Designing a minibinder for a DUF3806 domain-containing protein

How can a small protein match a surface that mixes acidic, basic and nonpolar groups? This site on a DUF3806 domain-containing protein poses that problem for a 70-residue minibinder. All structures and outcomes described here are computed, and none has been measured.

Target sequence: MEQKIEAPTPAELHAIAHQLMHAAELVSEATGLALSGTTADLAALQKVVDSKIVEPEATYSLQALGLAFGKVFIQTQAHWDWWMVEDEYGRDPAIRYKQTTLLLFPKTMLSKRIEDGEQVDVAEIFKGLQETVREVLAEHYPGA

Starting binder: QLVEIVIVGDDDDVAFMVEVDEDEVTEEEKEVYEQLREAYRRARHGDHSLRPELRRLRRRLRRLRRRRRR

Predicted structure:
């Protein structure tokens, strides 16, 4: 089945916001700070990861950290917004460049590395993501 | 009409789709496109054990393209 890229419904936006609130609760627990939607959040997310307050099997919480990571990207990069991508395996939030098929899947960006037992450097992952996106935009979407 | 899923960077973090003329690709390349699409969707939905498979399929596609050019 071809994947579908659709605008989120109000209920889906609410679900994203609710899971982001959970991420804010984890950050508050680990650091006493609030999420700001700026790159300062990357250090706060690092502290949550390093503190181990989220178990490796706590999928909802790990994916909440991923959504917070993705929100930093949306708020610091032009022309990216939440979209839903559906296929035969499910329907998940993505971050989409304009109306293109260029998609980021933030929910699993941190969790897949944490679940594999990898050393996670949140700022380095974010920097690598920015570099990758910059290269794709230059090569495939010139003049953007 | 054929659609390629282009996976960029590490594993399945960044992807986009490109339309490809069926006349410009081999049957072997078409099989790899289908395998990449399937593995990508499964990995994206939580099957992280497919990360090495995604890397293998991307390498195979690169090899097939080099042969087609020469």
């Amino acid at each position: 089945m071809e994947q579908k890229i659709e605008a989120p419904t109000p209920a889906e936006l609410h679900a994203i916001a609710h899971q982001l609130m959970h991420a804010a609760e984890l950050v508050s627990e680990a650091t006493g700070l609030a999420l700001s939607g700026t790159t300062a959040d990357l250090a706060a997310l690092q502290k949550v990861v390093d503190s181990k307050i989220v178990e490796p099997e706590a999928t909802y919480s790990l994916q909440a950290l991923g959504l917070a990571f993705g929100k930093v990207f949306i708020q610091t990069q032009a022309h990216w917004d939440w979209w839903m991508v559906e296929d035969e395996y499910g329907r998940d939030p993505a971050i989409r460049y304009k109306q293109t098929t260029l998609l980021l899947f933030p929910k699993t960006m941190l969790s897949k590395r944490i679940e594999d037992g990898e050393q996670v450097d949140v700022a380095e992952i974010f920097k690598g993501l920015q570099e990758t996106v910059r290269e794709v935009l230059a090569e495939h979407y010139p003049g953007a | 009409q054929l659609v390629e899923i282009v996976i960029v960077g590490d594993d399945d973090d960044v992807a986009f789709m490109v339309e490809v003329d069926e006349d410009e690709v081999t049957e072997e390349e078409k099989e790899v496109y289908e395998q990449l699409r399937e593995a990508y969707r499964r990995a994206r939905h939580g099957d992280h054990s497919l990360r090495p498979e995604l890397r293998r399929l991307r390498r195979r596609l690169r090899r097939l393209r080099r042969r087609r050019r020469r």

Each round edits the best design so far and is judged against it. Edited residues belong to the binder, and the partners they contact belong to the target.

Q: Round 1 tries Asp11Tyr, at a loop residue that only grazes target Lys112. What happens?

A: The variant scores below the start and is dropped. Tyr11 packs against Ile125 and Gly128 and makes a backbone hydrogen bond to Arg113. These gains do not explain the loss, though removing negative charge near basic residues may matter.

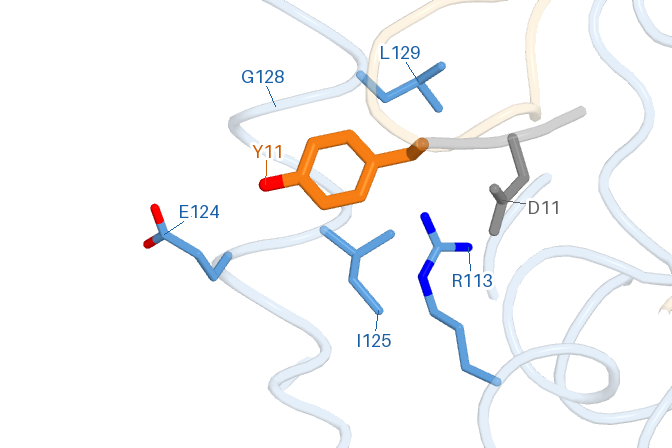
Asp11Tyr near target Arg113, Ile125 and Gly128, with the old binder laid onto the new pose (old side chain gray, new orange, target residues blue). Only one of the repeated predictions is pictured each time, with dashes for its possible hydrogen bonds; the discussion ignores those that don't recur across predictions.

Q: Binder His45, in the first helix, hydrogen-bonds to Asp87 and Asp92 and lies against Tyr89 and Gly90. How does His45Ser fare?

A: The modelled interface deteriorates, so histidine stays. Serine touches only Tyr89 and is probably too short to bridge the aspartates.

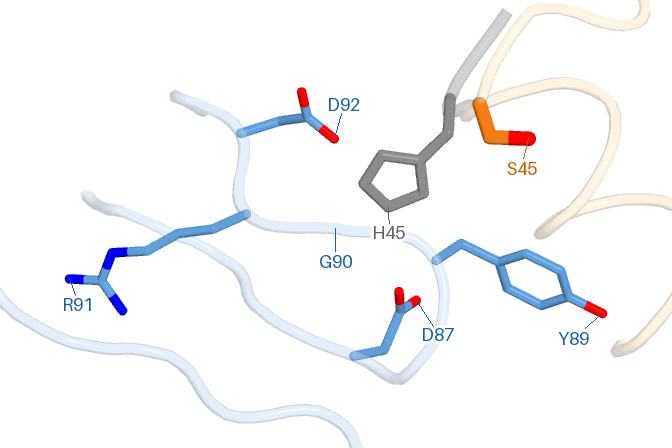
His45Ser beside target Asp87, Tyr89 and Asp92.

Q: Binder Phe16 rests on Leu102, Val136 and His140, while the helical Arg41 pairs with Glu88, Arg44 with Asp87, and Arg51 with Asp116 and Glu118. What follows from Phe16Trp + Arg41Tyr + Arg44Glu + Arg51Tyr?

A: This set scores far below the start and is discarded. No reliable binding pose emerges. Stripping arginines from acidic partners is a plausible cause, but no edit is isolated.

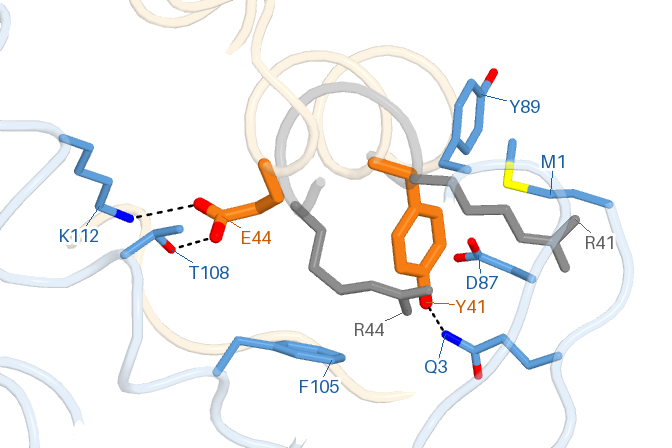
Arg41Tyr and Arg44Glu with target Asp87, Tyr89 and Phe105.

Q: Besides its salt bridge to Asp87, binder Arg44 hydrogen-bonds to Gln3 and touches Phe105. What does Arg44Phe do?

A: The modelled interface improves, and the edit is carried forward. Phe44 meets Val85, Asp92, Ala94 and Phe105, while binder His45 gains a hydrogen bond to the Gly90 backbone. An aromatic ring probably suits this partly nonpolar patch, which it can cover without burying a charge.

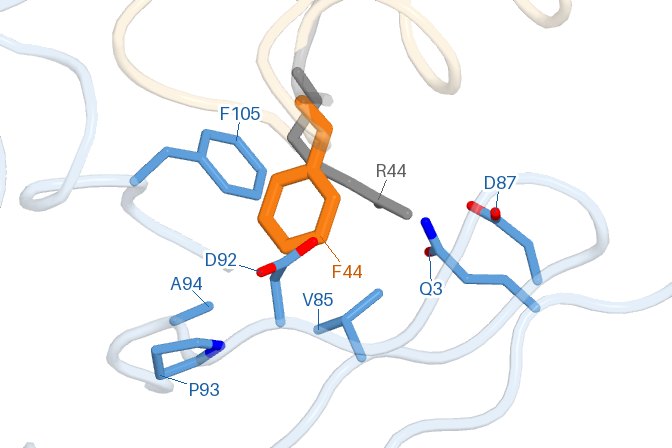
Arg44Phe among target Val85, Asp92, Ala94 and Phe105.

Q: Binder Asp11 now forms salt bridges with Lys112 and Arg113, Ala15 pairs backbones with Leu103, and Glu38 and Arg42 touch Tyr89. What of Asp11Leu + Ala15Gly + Glu38Ile + Arg42Glu?

A: Together they are expected to hurt greatly, and none is kept. The binder cannot be placed with confidence. Lost polar contacts and a strand loosened by glycine could both contribute.

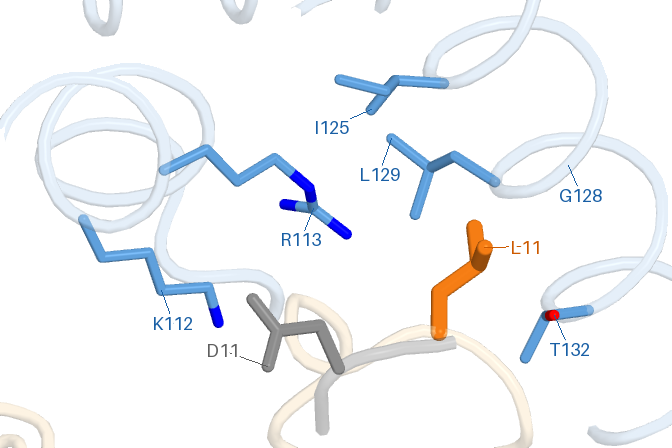
Asp11Leu near target Lys112 and Arg113.

Q: Binder Leu54, in the second helix, has no lasting contact with the target. Does Leu54Ile matter?

A: It scores far below the best design so far, so leucine stays. Ile54 also lacks a steady partner, but binder Arg51 loses its hydrogen bond to the Lys112 backbone and binder Asp11 its packing against Arg113. Branching near the backbone may disturb the helix, though the contacts hardly explain so large a drop.

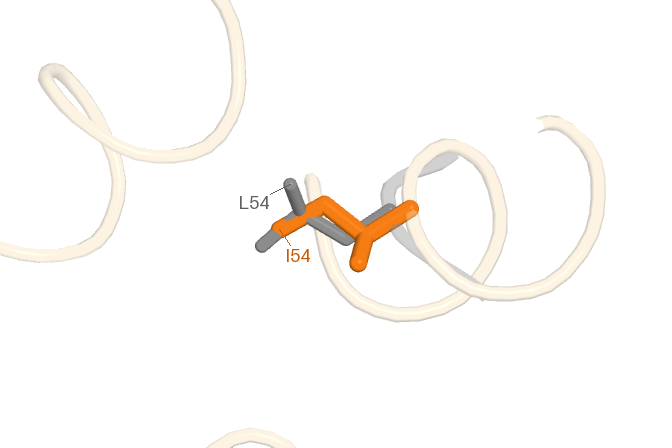
Leu54Ile, with no target residue close enough to draw.

Q: Binder Gly9 brushes Thr132, Phe16 sits against Leu102, Val136 and His140, Arg42 touches Tyr89, and Arg67 has no regular partner. How does Gly9Asp + Phe16Tyr + Arg42Lys + Arg67Ala compare?

A: It scores above the Arg44Phe design, and all four edits are carried forward. Asp9 settles against Thr132, Tyr16 and Lys42 keep their predecessors' partners, and Ala67 stays unengaged. Binder His48 gains a hydrogen bond to the Lys112 backbone, while binder Asp11 loses its Arg113 salt bridge. No single edit can take the credit.

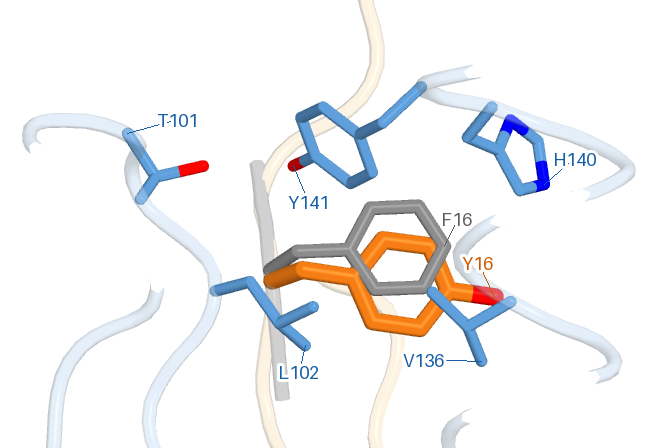
Phe16Tyr beside target Leu102, Val136 and His140.

Q: Binder Val14 touches Leu104 and Thr132, Ala15 contacts Leu103 and Phe105, Arg41 pairs with Glu88, and His45 bonds to Asp87 and Asp92. What comes of Val14Met + Ala15Leu + Arg41Glu + His45Asp?

A: The modelled interface deteriorates sharply, and the set is rejected. The pose becomes uncertain. The new acids may repel the target's acidic patch, and the larger side chains may crowd the strand pairing.

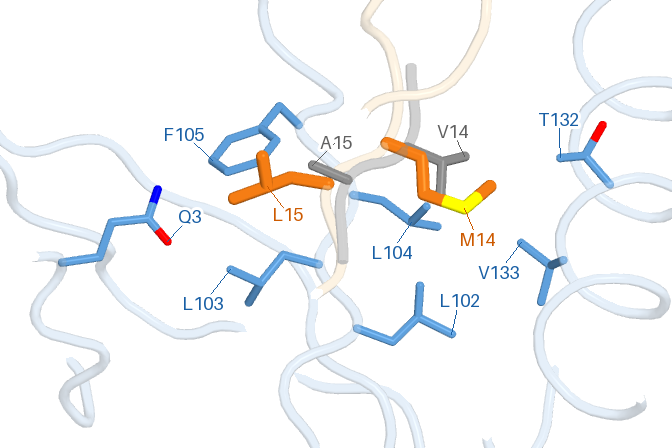
Val14Met and Ala15Leu with target Leu103, Leu104, Phe105 and Thr132.

Q: Binder Asp13 pairs with Lys112 and Arg113, Tyr16 covers Leu102, Val136 and His140, Phe44 now touches just Phe105, and Arg51 pairs with Asp116 and Glu118. What about Asp13Glu + Tyr16Gly + Phe44Ile + Arg51Met?

A: The variant scores far below the best design so far and is dropped. The pose shifts: Glu13 merely touches Lys112, Gly16 makes only glancing contacts, Ile44 retains Phe105 and Met51 disengages. Losing salt bridges and aromatic packing together probably unseats the binder.

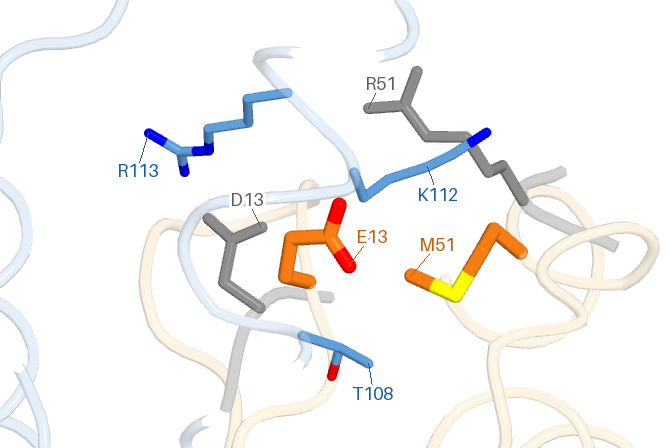
Asp13Glu and Arg51Met near target Thr108, Lys112 and Arg113, with the old binder laid onto the new pose.

Q: Binder Phe44 leans on Phe105. What does Phe44Arg do alone?

A: It is expected to hurt, so phenylalanine remains. Arginine keeps Phe105 and recovers its bonds to Gln3 and Asp87. However, binder Asp13 loses its backbone hydrogen bond with Phe105, and binder Tyr40 loses Gln3 and Phe105. The ring seems to support these surrounding contacts better.

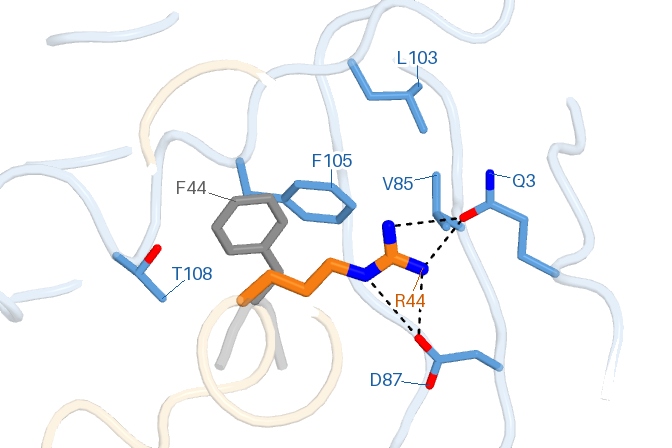
Phe44Arg with target Gln3, Asp87 and Phe105.

Q: Binder Asp11 hydrogen-bonds to Lys112, Ala43 skims Thr108, His48 bonds to Ser111 and Lys112, and Arg51 pairs with Asp116 and Glu118. How does Asp11Tyr + Ala43Leu + His48Gln + Arg51Phe fare?

A: It scores far below the best design so far and is set aside. Tyr11 touches Arg113, Leu43 reaches Lys112, Gln48 adds a hydrogen bond to Glu115, and Phe51 lies against Lys112 and Asp116. Losing the salt bridges of binder Arg51 may outweigh these contacts, but the edits cannot be separated.

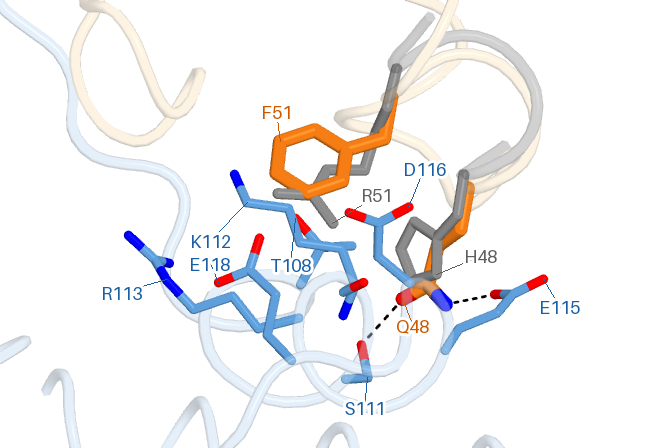
His48Gln and Arg51Phe near target Ser111, Lys112, Glu115 and Asp116.

Q: Binder His45 bridges Asp87 and Asp92 and packs along the target turn between them. What does His45Tyr bring?

A: The modelled interface deteriorates greatly, and histidine is retained. Tyrosine bonds to Asp92 and the backbones of Tyr89, Gly90 and Arg91 but loses Asp87, while binder Tyr40 and Arg41 lose hydrogen bonds. With serine also scoring lower, histidine's size and bonding geometry appear to fit this turn.

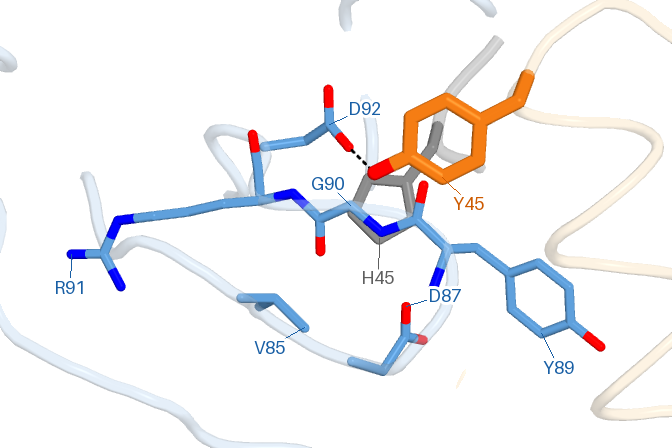
His45Tyr beside target Asp87, Tyr89, Gly90, Arg91 and Asp92.

Q: Binder Tyr16 contacts Leu102, Val136 and His140, Lys42 meets Tyr89, Phe44 meets Phe105, and Gly46 grazes Thr108. What follows from Tyr16Val + Lys42Arg + Phe44Arg + Gly46Leu?

A: The combination is expected to hurt badly and is discarded. Val16 touches Leu102 and Tyr141 but misses Val136 and His140. Arg42 and Leu46 inherit the old contacts, and Arg44 regains Gln3 and Asp87. Phe44Arg was unfavorable alone, and shrinking residue 16 may add to the cost.

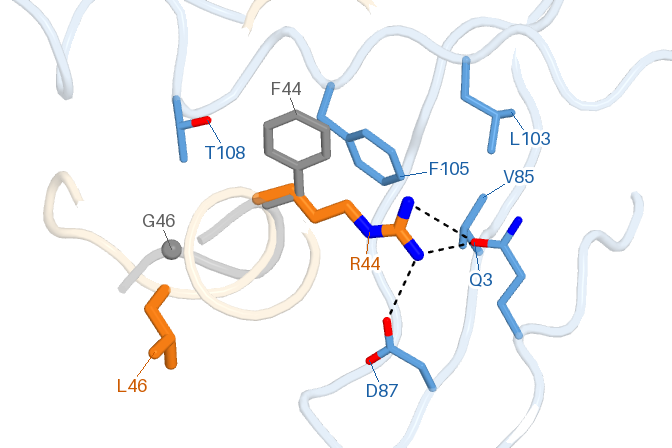
Phe44Arg and Gly46Leu with target Asp87, Phe105 and Thr108.

Q: Binder Gln1 has no stable partner, Met17 makes a backbone hydrogen bond to Thr101, Phe44 touches Phe105, and Arg51 pairs with Asp116 and Glu118. What of Gln1Gly + Met17Val + Phe44Arg + Arg51Leu?

A: Scoring far below the best design so far, it is not kept. Gly1 stays free, Val17 holds Thr101, Arg44 again bonds to Gln3 and Asp87, and Leu51 touches only Lys112. The missing salt bridges at 51 plausibly compound the loss of the ring at 44.

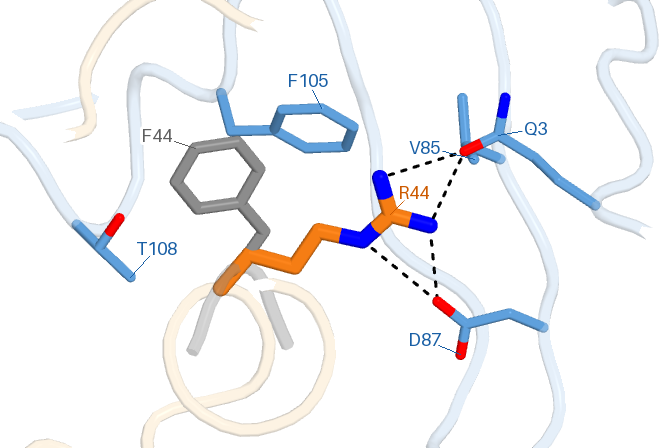
Phe44Arg near target Gln3, Val85, Asp87 and Phe105.

Q: Binder loop residue Asp13 pairs backbones with Phe105, touches Met109 and forms salt bridges with Lys112 and Arg113. What does Asp13Val do?

A: The modelled interface deteriorates severely, so aspartate stays. No dependable pose remains, probably because valine offers the basic pair no countercharge.

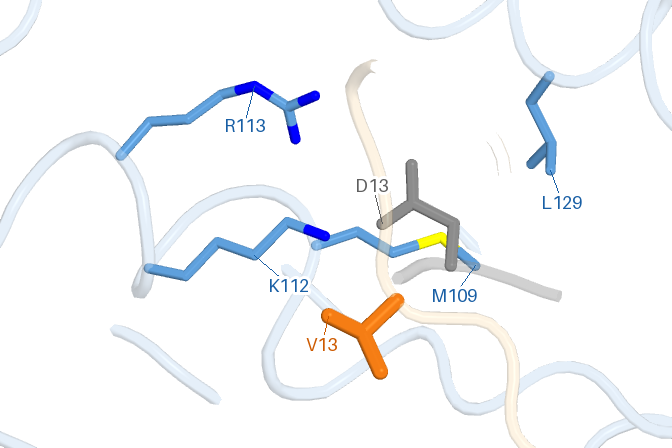
Asp13Val near target Met109, Lys112 and Arg113.

Q: Asp13Ile puts a larger nonpolar side chain in place of that same partner of Met109, Lys112 and Arg113. How does it compare?

A: It too scores far below the best design so far and is dropped. Placement is again uncertain, suggesting that nonpolar bulk cannot replace the carboxylate, although branching may also strain the loop.

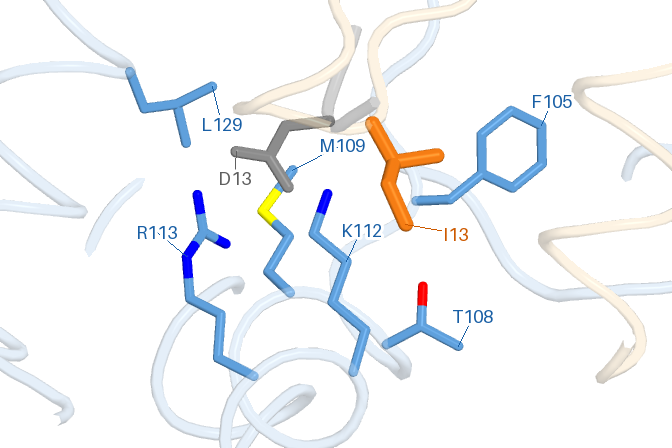
Asp13Ile with target Phe105, Met109, Lys112 and Arg113.

The overall best is the round 7 design, carrying Gly9Asp + Phe16Tyr + Arg42Lys + Arg44Phe + Arg67Ala. It scores far above the start, and its interface is predicted with confidence.

Final binder: QLVEIVIVDDDDDVAYMVEVDEDEVTEEEKEVYEQLREAYRKAFHGDHSLRPELRRLRRRLRRLRRARRR

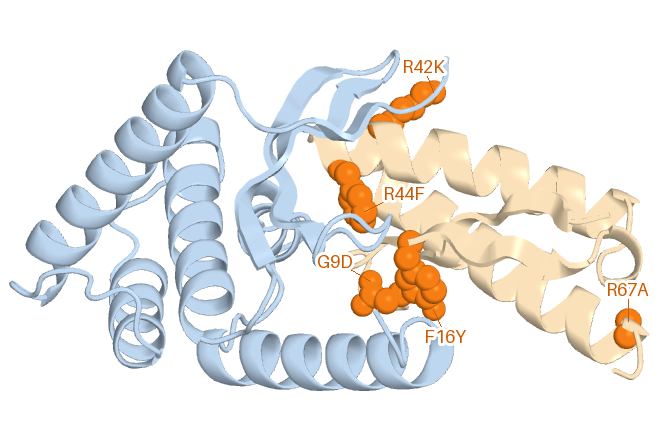
The final complex, with the target pale blue, the binder pale orange and side chains that differ from the start as orange spheres.

The predictions favor a binder whose residues 13 to 17 make backbone hydrogen bonds along target Thr101 to Phe105, with an aromatic side chain at 16 against Leu102, Val136 and His140. Single edits give the clearest preferences: aspartate at 13 facing Lys112 and Arg113, phenylalanine over arginine at 44 beside Phe105, histidine at 45 between Asp87 and Asp92, and leucine over isoleucine at 54, away from direct contact.

Combined edits suggest, less firmly, keeping binder Arg41 for target Glu88 and binder Arg51 for target Asp116 and Glu118. The predictions argue against placing acids opposite the target's acidic turn, shrinking the aromatic contacts, and trading the charges at 13 or 51 for nonpolar bulk.